The site on this bacterial DUF4242 domain-containing protein poses a problem of mixed chemistry. Its loops present aromatic rings, prolines and glycines, while the adjoining helices carry acidic and basic side chains. A nanobody (VHH) binding here has to cover nonpolar surface without stranding polar groups away from both water and a partner.

Target sequence: MPRFIIERNIPQAGDWSDEEADDVTAKSEEVLANLPDVQWQLSYVVDDKLYCVYDAPDAESVNEHARRGGFPADKVSEVRRIIDPTSGGR

Starting nanobody: EVQLVESGGGLVQPGRSLTLSCAASGFTISDYTVGWYRQAPGKQRELVAAIFTRVLIYADSVKGRFTISRDNAKNSIYLQMNSLRPEDTALYYCAADESGIGSKTYWGQGTQVTVSS

In silico complex, binder last:
């Protein structure tokens, strides 16, 4: 299944309280409950931006999650290859 | 047609209050990140307050003095501005960020707030 990285510009995201982060998580899960082909893996939250990682059949499925959830999707990139410290032959 | 229409600006003395209103048409505000920005002469437009999902966002300079709210039934957003200072003088814009890929920001025409003796 294809993997996508979605960049979302959200002011002050890095300053979220635990409750605010939980509320955003709950909203995403509410939307995902009706999109079984879209699998949220994780999101990295930085100062004013999120980097969200989703498995989905296509970018349009990722876009549909964003539209239903009210989330920006400022850039959507399909993952072509994953490398890590073990990629070199282990 | 998407439209945002601000109202409520004016000339007020320091320490007083104003409420800005923004009526939205052509879209449902509950589906958007909505907010208020301001631009003082010679300065860049800056974020004042926003609502992202259920998260309320405020610039540090207005935190504790300004309150953003949303009335989904009236398709409107508001900015309650208390304890106004001369530094709050600016043209205030209502904004709505469309969700999804290829999204854009819709802007109102702005309403002037002037805080002066």
């Amino acid at each position: 299944m294809p993997r996508f990285i979605i960049e979302r510009n959200i002011p002050q995201a890095g300053d979220w309280s635990d409750e605010e982060a939980d509320d955003v998580t709950a909203k995403s899960e509410e939307v995902l409950a009706n999109l079984p082909d879209v699998q949220w893996q994780l999101s990295y939250v930085v100062d004013d931006k999120l980097y969200c990682v989703y498995d989905a059949p296509d970018a349009e499925s990722v876009n549909e999650h964003a539209r239903r959830g009210g989330f920006p999707a400022d850039k959507v990139s399909e993952v072509r290859r994953i490398i890590d410290p073990t990629s070199g032959g282990r | 047609e998407v439209q945002l229409v601000e109202s409520g600006g004016g000339l007020v003395q320091p320490g007083r209050s104003l409420t800005l209103s923004c009526a939205a048409s052509g879209f449902t505000i509950s589906d958007y990140t909505v907010g208020w920005y301001r631009q003082a002469p010679g300065k860049q437009r800056e974020l004042v307050a926003a609502i992202f999902t259920r998260v309320l966002i405020y610039a540090d300079s207005v935190k504790g003095r300004f309150t953003i709210s949303r009335d989904n039934a009236k398709n409107s957003i508001y900015l309650q501005m208390n304890s106004l200072r001369p530094e709050d003088t600016a043209l205030y814009y209502c904004a709505a960020d469309e969700s999804g890929i290829g999204s854009k920001t819709y802007w109102g025409q702005g309403t002037q707030v002037t805080v002066s003796s």

All structures here are computed, and every verdict on binding is a prediction drawn from the modelled interface rather than a measurement. Numbering runs sequentially along each chain, with no antibody scheme. Each mutant is built from, and compared with, the best design so far, called the reference.

Under A59->Y, predicted affinity for the target holds steady. The binder's A59, in CDR2, only grazes target Q12, and tyrosine does no more despite its size. The ring apparently finds nothing extra to cover, and the starting design remains the reference.

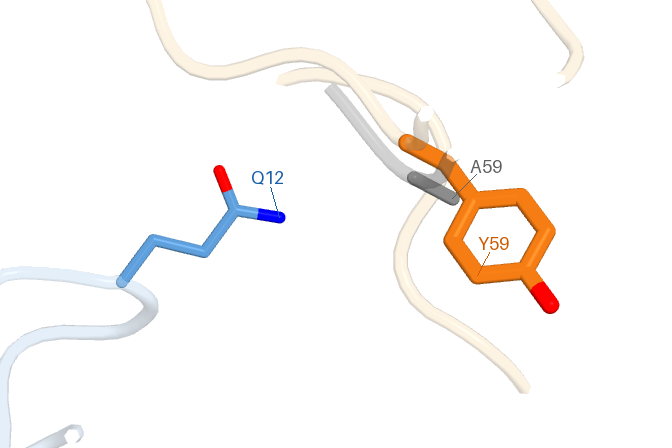
A59->Y beside target Q12, with the old side chain in gray, the new one in orange and the target in blue. The close-ups each come from a single predicted structure, whose polar contacts are dashed; the discussion ignores those that don't recur across predictions.

In the presence of R54->Y, modelled binding appears unaffected. The arginine in CDR2 has no consistent partner on the target, whereas tyrosine rests against target D23. An aromatic ring probably gains little from lying on a carboxylate, which is already well served by water. The edit is not kept.

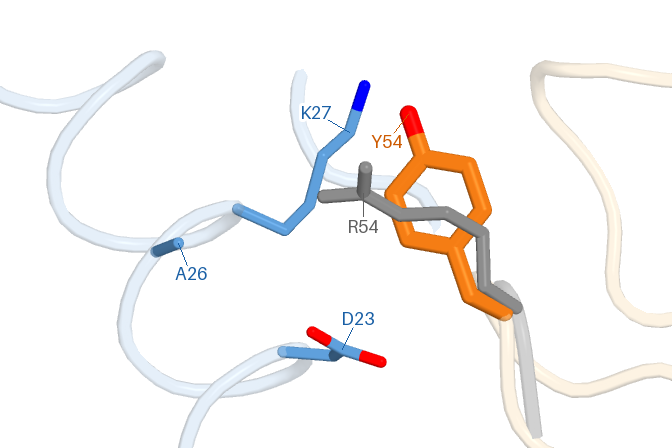
R54->Y with target D23, A26 and K27.

Once A59->Q is introduced, the nanobody is predicted to be neither a tighter nor a weaker binder. Glutamine could in principle pair its amide with that of target Q12, but it only brushes that residue, as alanine does. With small, aromatic and polar side chains ranking alike, position 59 looks peripheral, and alanine stays.

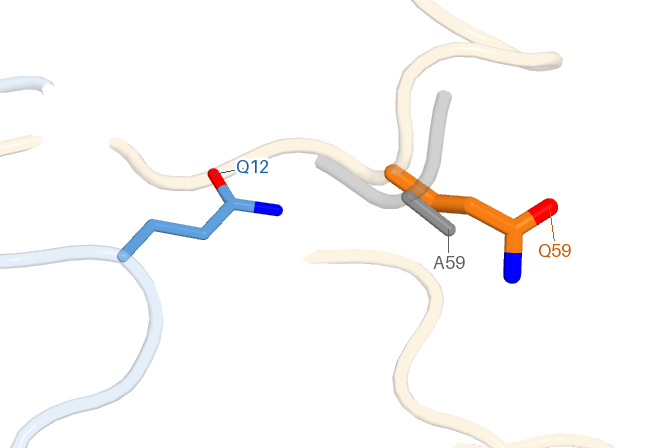
A59->Q next to target Q12.

If I had to sum up the prediction for T53->V in a word, it would be better. Threonine in CDR2 lies against target F71. Valine keeps that contact and also reaches target K27, while the binder's neighbouring R54 gains a salt bridge with target D23. The two side chains have nearly the same branched shape, with a methyl in place of a hydroxyl, so the likely benefit is a nonpolar surface that suits both the phenyl ring and the lysine's hydrocarbon stem. The salt bridge may contribute too. This mutant becomes the reference.

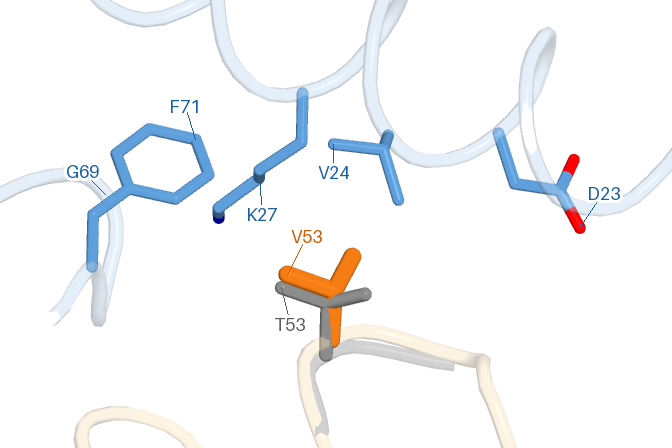
T53->V among target D23, V24, K27, G69 and F71.

F52->V against the reference, in predicted binding: a large advantage to the reference. The binder's F52, in CDR2, nestles among target I10, W16, V24, F71 and P72, a hydrophobic cluster assembled from distant parts of the sequence. The valine mutant cannot be placed on the target with confidence, so its contacts are unknown. Presumably valine is too short to span the cluster, and phenylalanine is retained.

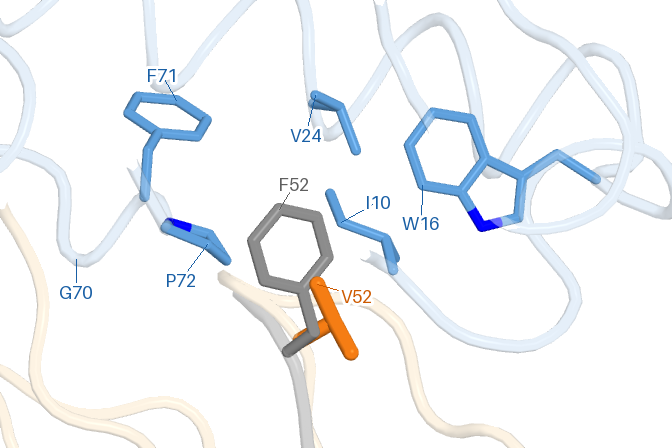
F52->V with target I10, W16, V24, G70, F71 and P72.

Under G100->L, computed affinity goes down. In the reference, G100 of CDR3 forms a main-chain hydrogen bond with the backbone of target F71. With leucine, no reliable binding arrangement emerges. Such a bond requires the two chains to approach closely, and a side chain may either obstruct that approach or disfavour the loop shape it needs. Glycine stays.

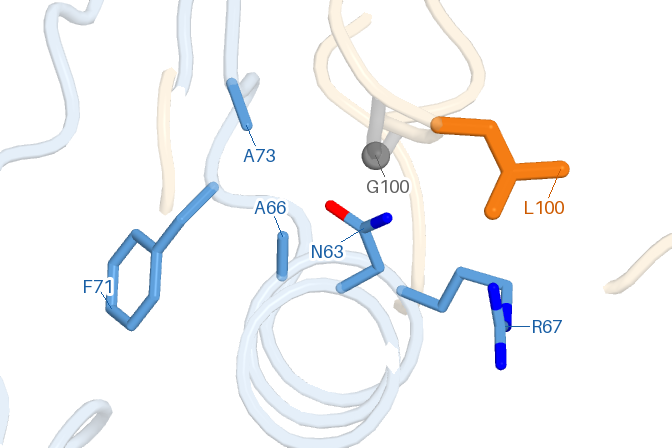
G100->L with target N63, A66, R67, F71 and A73.

In the presence of G100->F, predicted binding appears diminished. Glycine's backbone pairing with target F71 again gives way to a complex too uncertain to read. An aliphatic and an aromatic replacement both lose ground, which suggests that bulk is the difficulty, although neither tests a small side chain. The reference is unchanged.

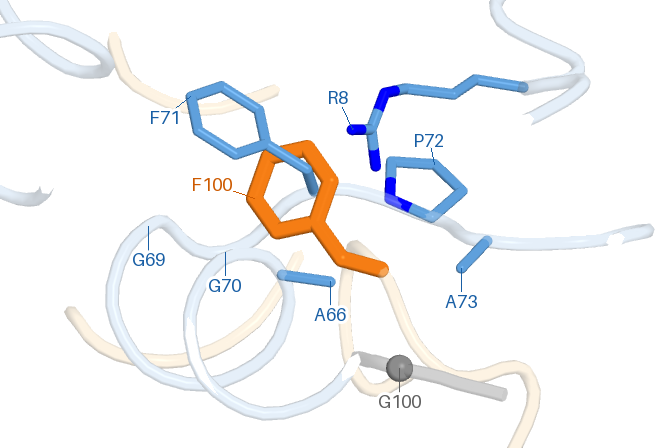
G100->F laid onto the earlier design's pose, with target R8, A66, G69, G70, F71, P72 and A73.

Once S99->P is introduced, the nanobody becomes a much tighter binder in the model. Serine in CDR3 touches target G70, and proline touches both G70 and target R67. Its ring offers a compact nonpolar surface where the target's helix runs into a loop. Proline also restricts its own backbone, which may hold the adjacent binder G100 ready for its hydrogen bond and lower the cost of ordering CDR3. The reference now carries V53 and P99.

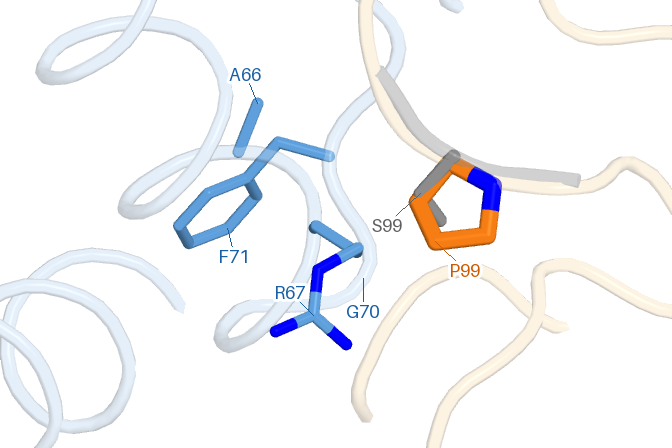
S99->P with target A66, R67, G70 and F71.

Summed up briefly, the prediction for F52->L is much worse. In this reference the phenyl ring meets target I10, W16, V24 and F71, whereas leucine reaches only target I10 and P72. Leucine is thoroughly hydrophobic, so greasiness alone seems insufficient. Together with the valine result, this points to a need for the reach and flat face of a ring beside the target's two aromatics. The edit is dropped.

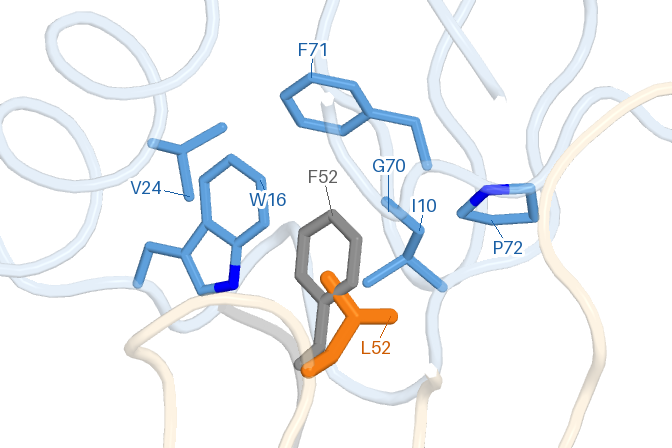
F52->L among target I10, W16, V24, G70, F71 and P72.

P99->Q versus the reference, in modelled binding: the reference leads by a wide margin. Where proline leans on target R67 and G70, glutamine makes a backbone-to-backbone hydrogen bond with R67 and contacts target G70, F71 and P72. The binder's T33 also gains a hydrogen bond to the backbone of target G70, but binder G100 loses its bond to target F71. The loop seems to settle differently without proline, in a way the added contacts do not repay. Proline stays.

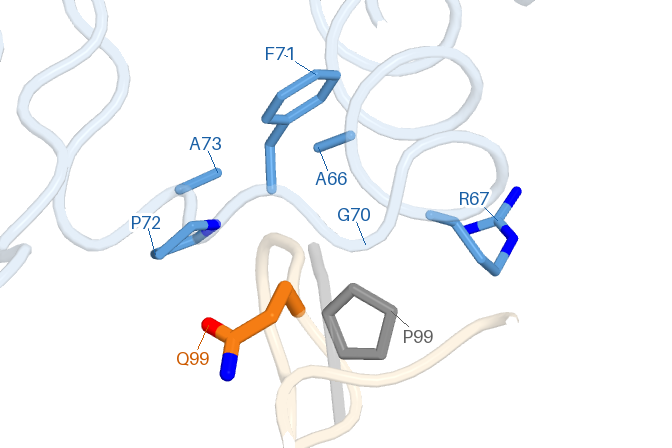
P99->Q with target A66, R67, G70, F71, P72 and A73.

Under R54->S, predicted affinity goes up. In the current reference, arginine simply lies against target D23, without the salt bridge seen earlier. Serine makes a hydrogen bond to the same aspartate. A short side chain has little freedom to lose on binding and may fit this spot more easily than a long, flexible one, even one of complementary charge. S54 joins V53 and P99 in the reference.

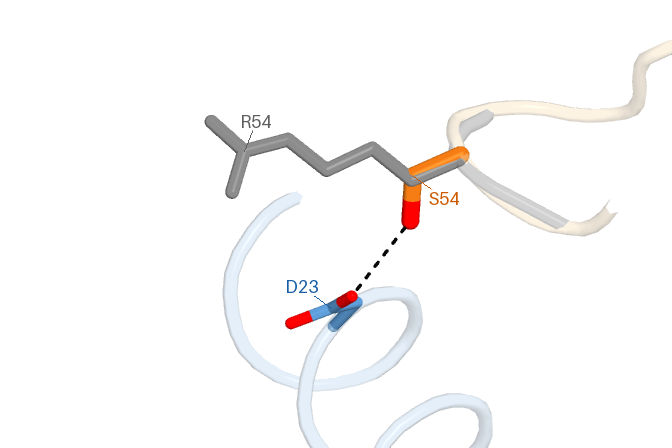
R54->S beside target D23.

In the presence of P99->I, computed binding appears sharply diminished. Proline's contacts with target R67 and G70 are replaced by one between isoleucine and target K27, and the nanobody shifts on the target. Binder D31 gains a salt bridge with that lysine, and binder V53 picks up target D23 and V24. In exchange, the binder's I57 leaves target Q12, its G100 loses the backbone bond to target F71, and its I101 no longer rests on target N63. Since a nonpolar replacement suffers as a polar one does, proline's backbone constraint is probably what matters, and it is kept.

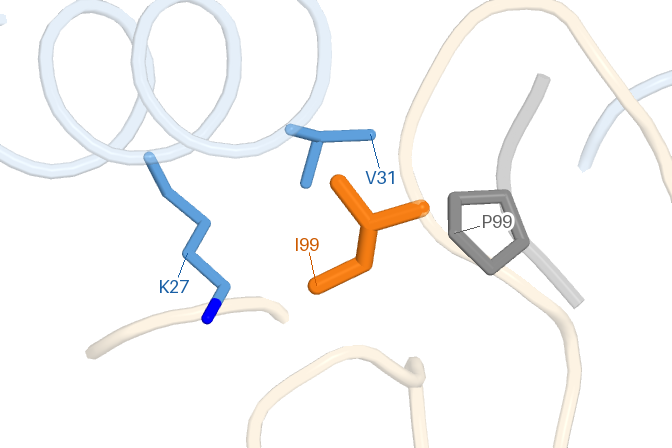
P99->I with the old binder laid onto the new pose, showing target K27 and V31.

Once T33->I is introduced, the nanobody is expected to be a weaker binder. Threonine in CDR1 only skims target G70. Isoleucine reaches target P72, but the binder's V53 loses its contact with target F71. The larger side chain may be buying a new contact at the price of a more useful one nearby, and T33 is retained.

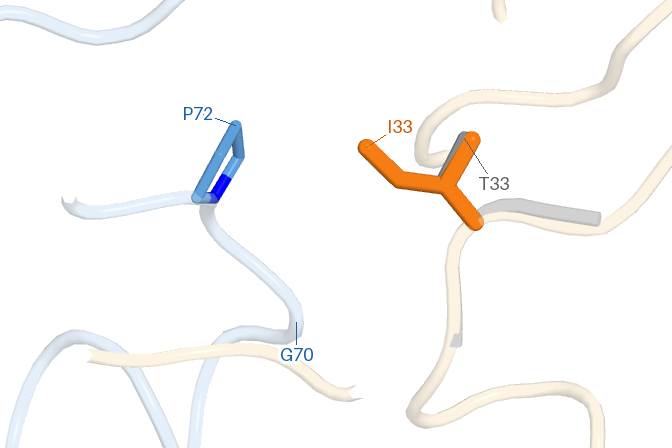
T33->I with target G70 and P72.

In a word, the prediction for S54->D is neutral. Serine's hydrogen bond to target D23 is replaced by a carboxylate close to that same negative residue. This would normally be unfavourable, and the contacts do not explain the tie. It does caution against crediting serine's gain to its hydrogen bond alone. Serine and aspartate rank together, as arginine and tyrosine do in the starting background, so small size may count for more than charge. Serine stays.

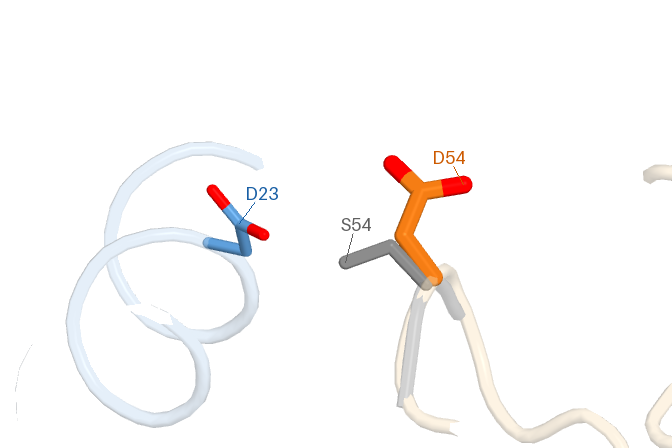
S54->D beside target D23.

I57->H against the reference, in predicted binding: a large advantage to the reference. Isoleucine in CDR2 lies across target P11 and Q12. Histidine trades that packing for a hydrogen bond to Q12, and the backbone of binder Y58 loses its own bond to that glutamine. Binder G100 gains a backbone bond with target A73. The new polar contacts apparently cannot make up for the disturbed fit along this target loop, and the edit is set aside.

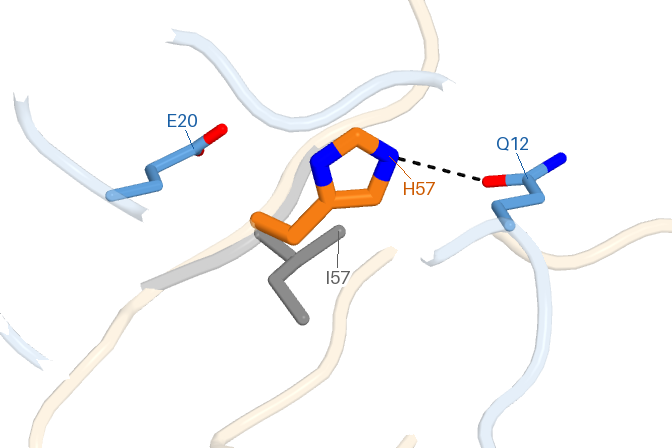
I57->H with the old binder laid onto the new pose, showing target Q12 and E20.

Under F52->L, now in the reference that carries S54, modelled affinity falls steeply. Phenylalanine contacts target I10, W16, V24, F71 and P72, and leucine keeps only I10 and P72. The result matches the earlier leucine mutant, so the improvement two residues away does not seem to relax the need for the ring. F52 remains.

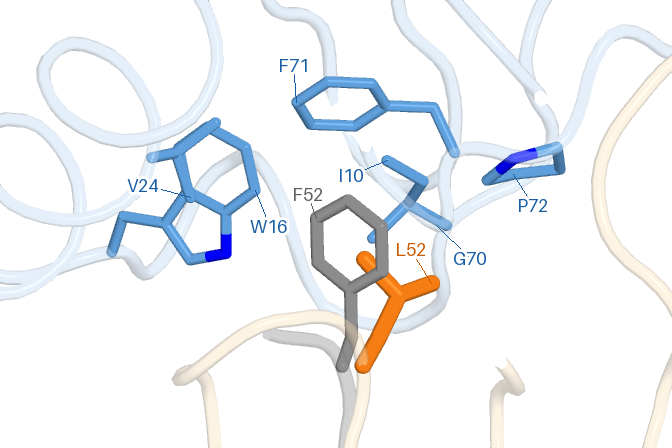
F52->L with target I10, W16, V24, G70, F71 and P72.

In the presence of I57->Y, predicted binding appears diminished. Tyrosine covers target P11 and Q12 as isoleucine does, yet the backbone hydrogen bond from binder Y58 to Q12 disappears. Both rings tried at position 57 cost that bond, perhaps by altering how the neighbouring main chain approaches the target. The preserved packing may be why tyrosine loses less than histidine. Isoleucine stays.

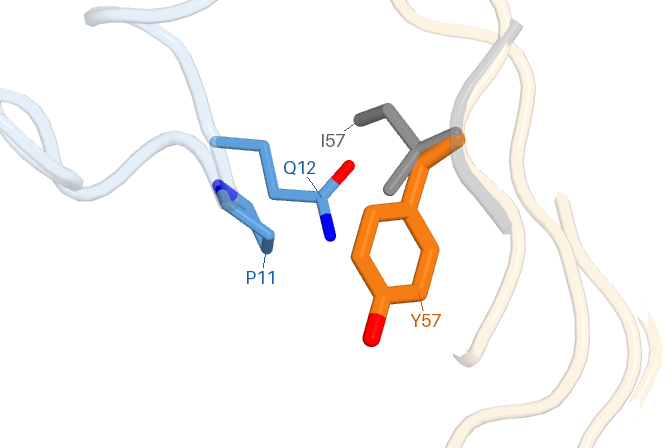
I57->Y with target P11 and Q12.

Once Y58->F is introduced, the nanobody is computed to bind neither more tightly nor more weakly. This CDR2 residue hydrogen-bonds to target Q12 through its backbone, and phenylalanine does the same. The tyrosine hydroxyl therefore looks dispensable for the interface, and the reference keeps Y58.

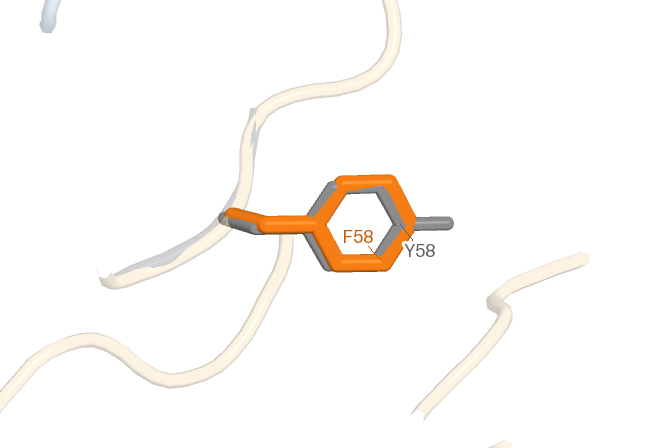
Close-up of Y58->F on the binder.

The best design of the series is the start with T53->V + R54->S + S99->P. It is predicted to bind far better than the starting nanobody, and its interface is modelled with confidence.

Final sequence: EVQLVESGGGLVQPGRSLTLSCAASGFTISDYTVGWYRQAPGKQRELVAAIFVSVLIYADSVKGRFTISRDNAKNSIYLQMNSLRPEDTALYYCAADEPGIGSKTYWGQGTQVTVSS

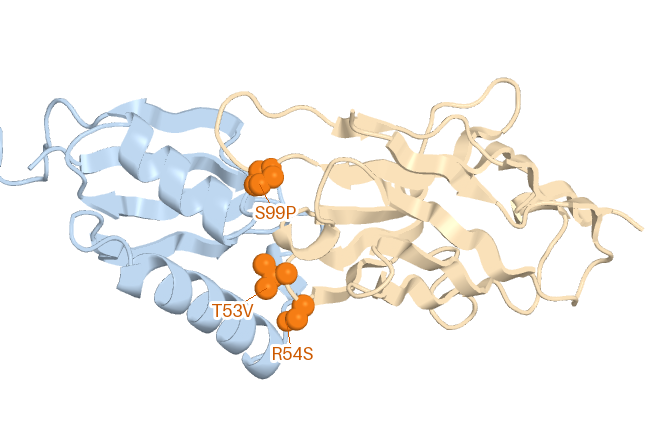
The whole final complex, with the target in pale blue, the binder in pale orange and the side chains that differ from the start as orange spheres.

The predictions favour a binder that grips this target with CDR2 and CDR3. In CDR2, position 52 calls for phenylalanine to span target I10, W16, V24, F71 and P72. Position 53 prefers a compact nonpolar side chain against target K27 and F71, and position 54 a short one beside target D23. Isoleucine at 57 covers target P11 and Q12 while leaving the backbone of residue 58 able to bond to Q12. In CDR3, the favoured pair is proline at 99, against target R67 and G70, followed by glycine at 100, paired with the backbone of target F71. The binder's L47, V55 and I101 also touch the target, but their preferences are untested.

The predictions argue against smaller aliphatic residues at 52, histidine or tyrosine at 57, giving up proline at 99, bulk at 100 and isoleucine at 33, while the edits tried at 58 and 59 make little difference. A new contact is not enough to improve predicted binding here: several mutants gain one and still rank lower, each having also lost a backbone hydrogen bond or some existing nonpolar packing.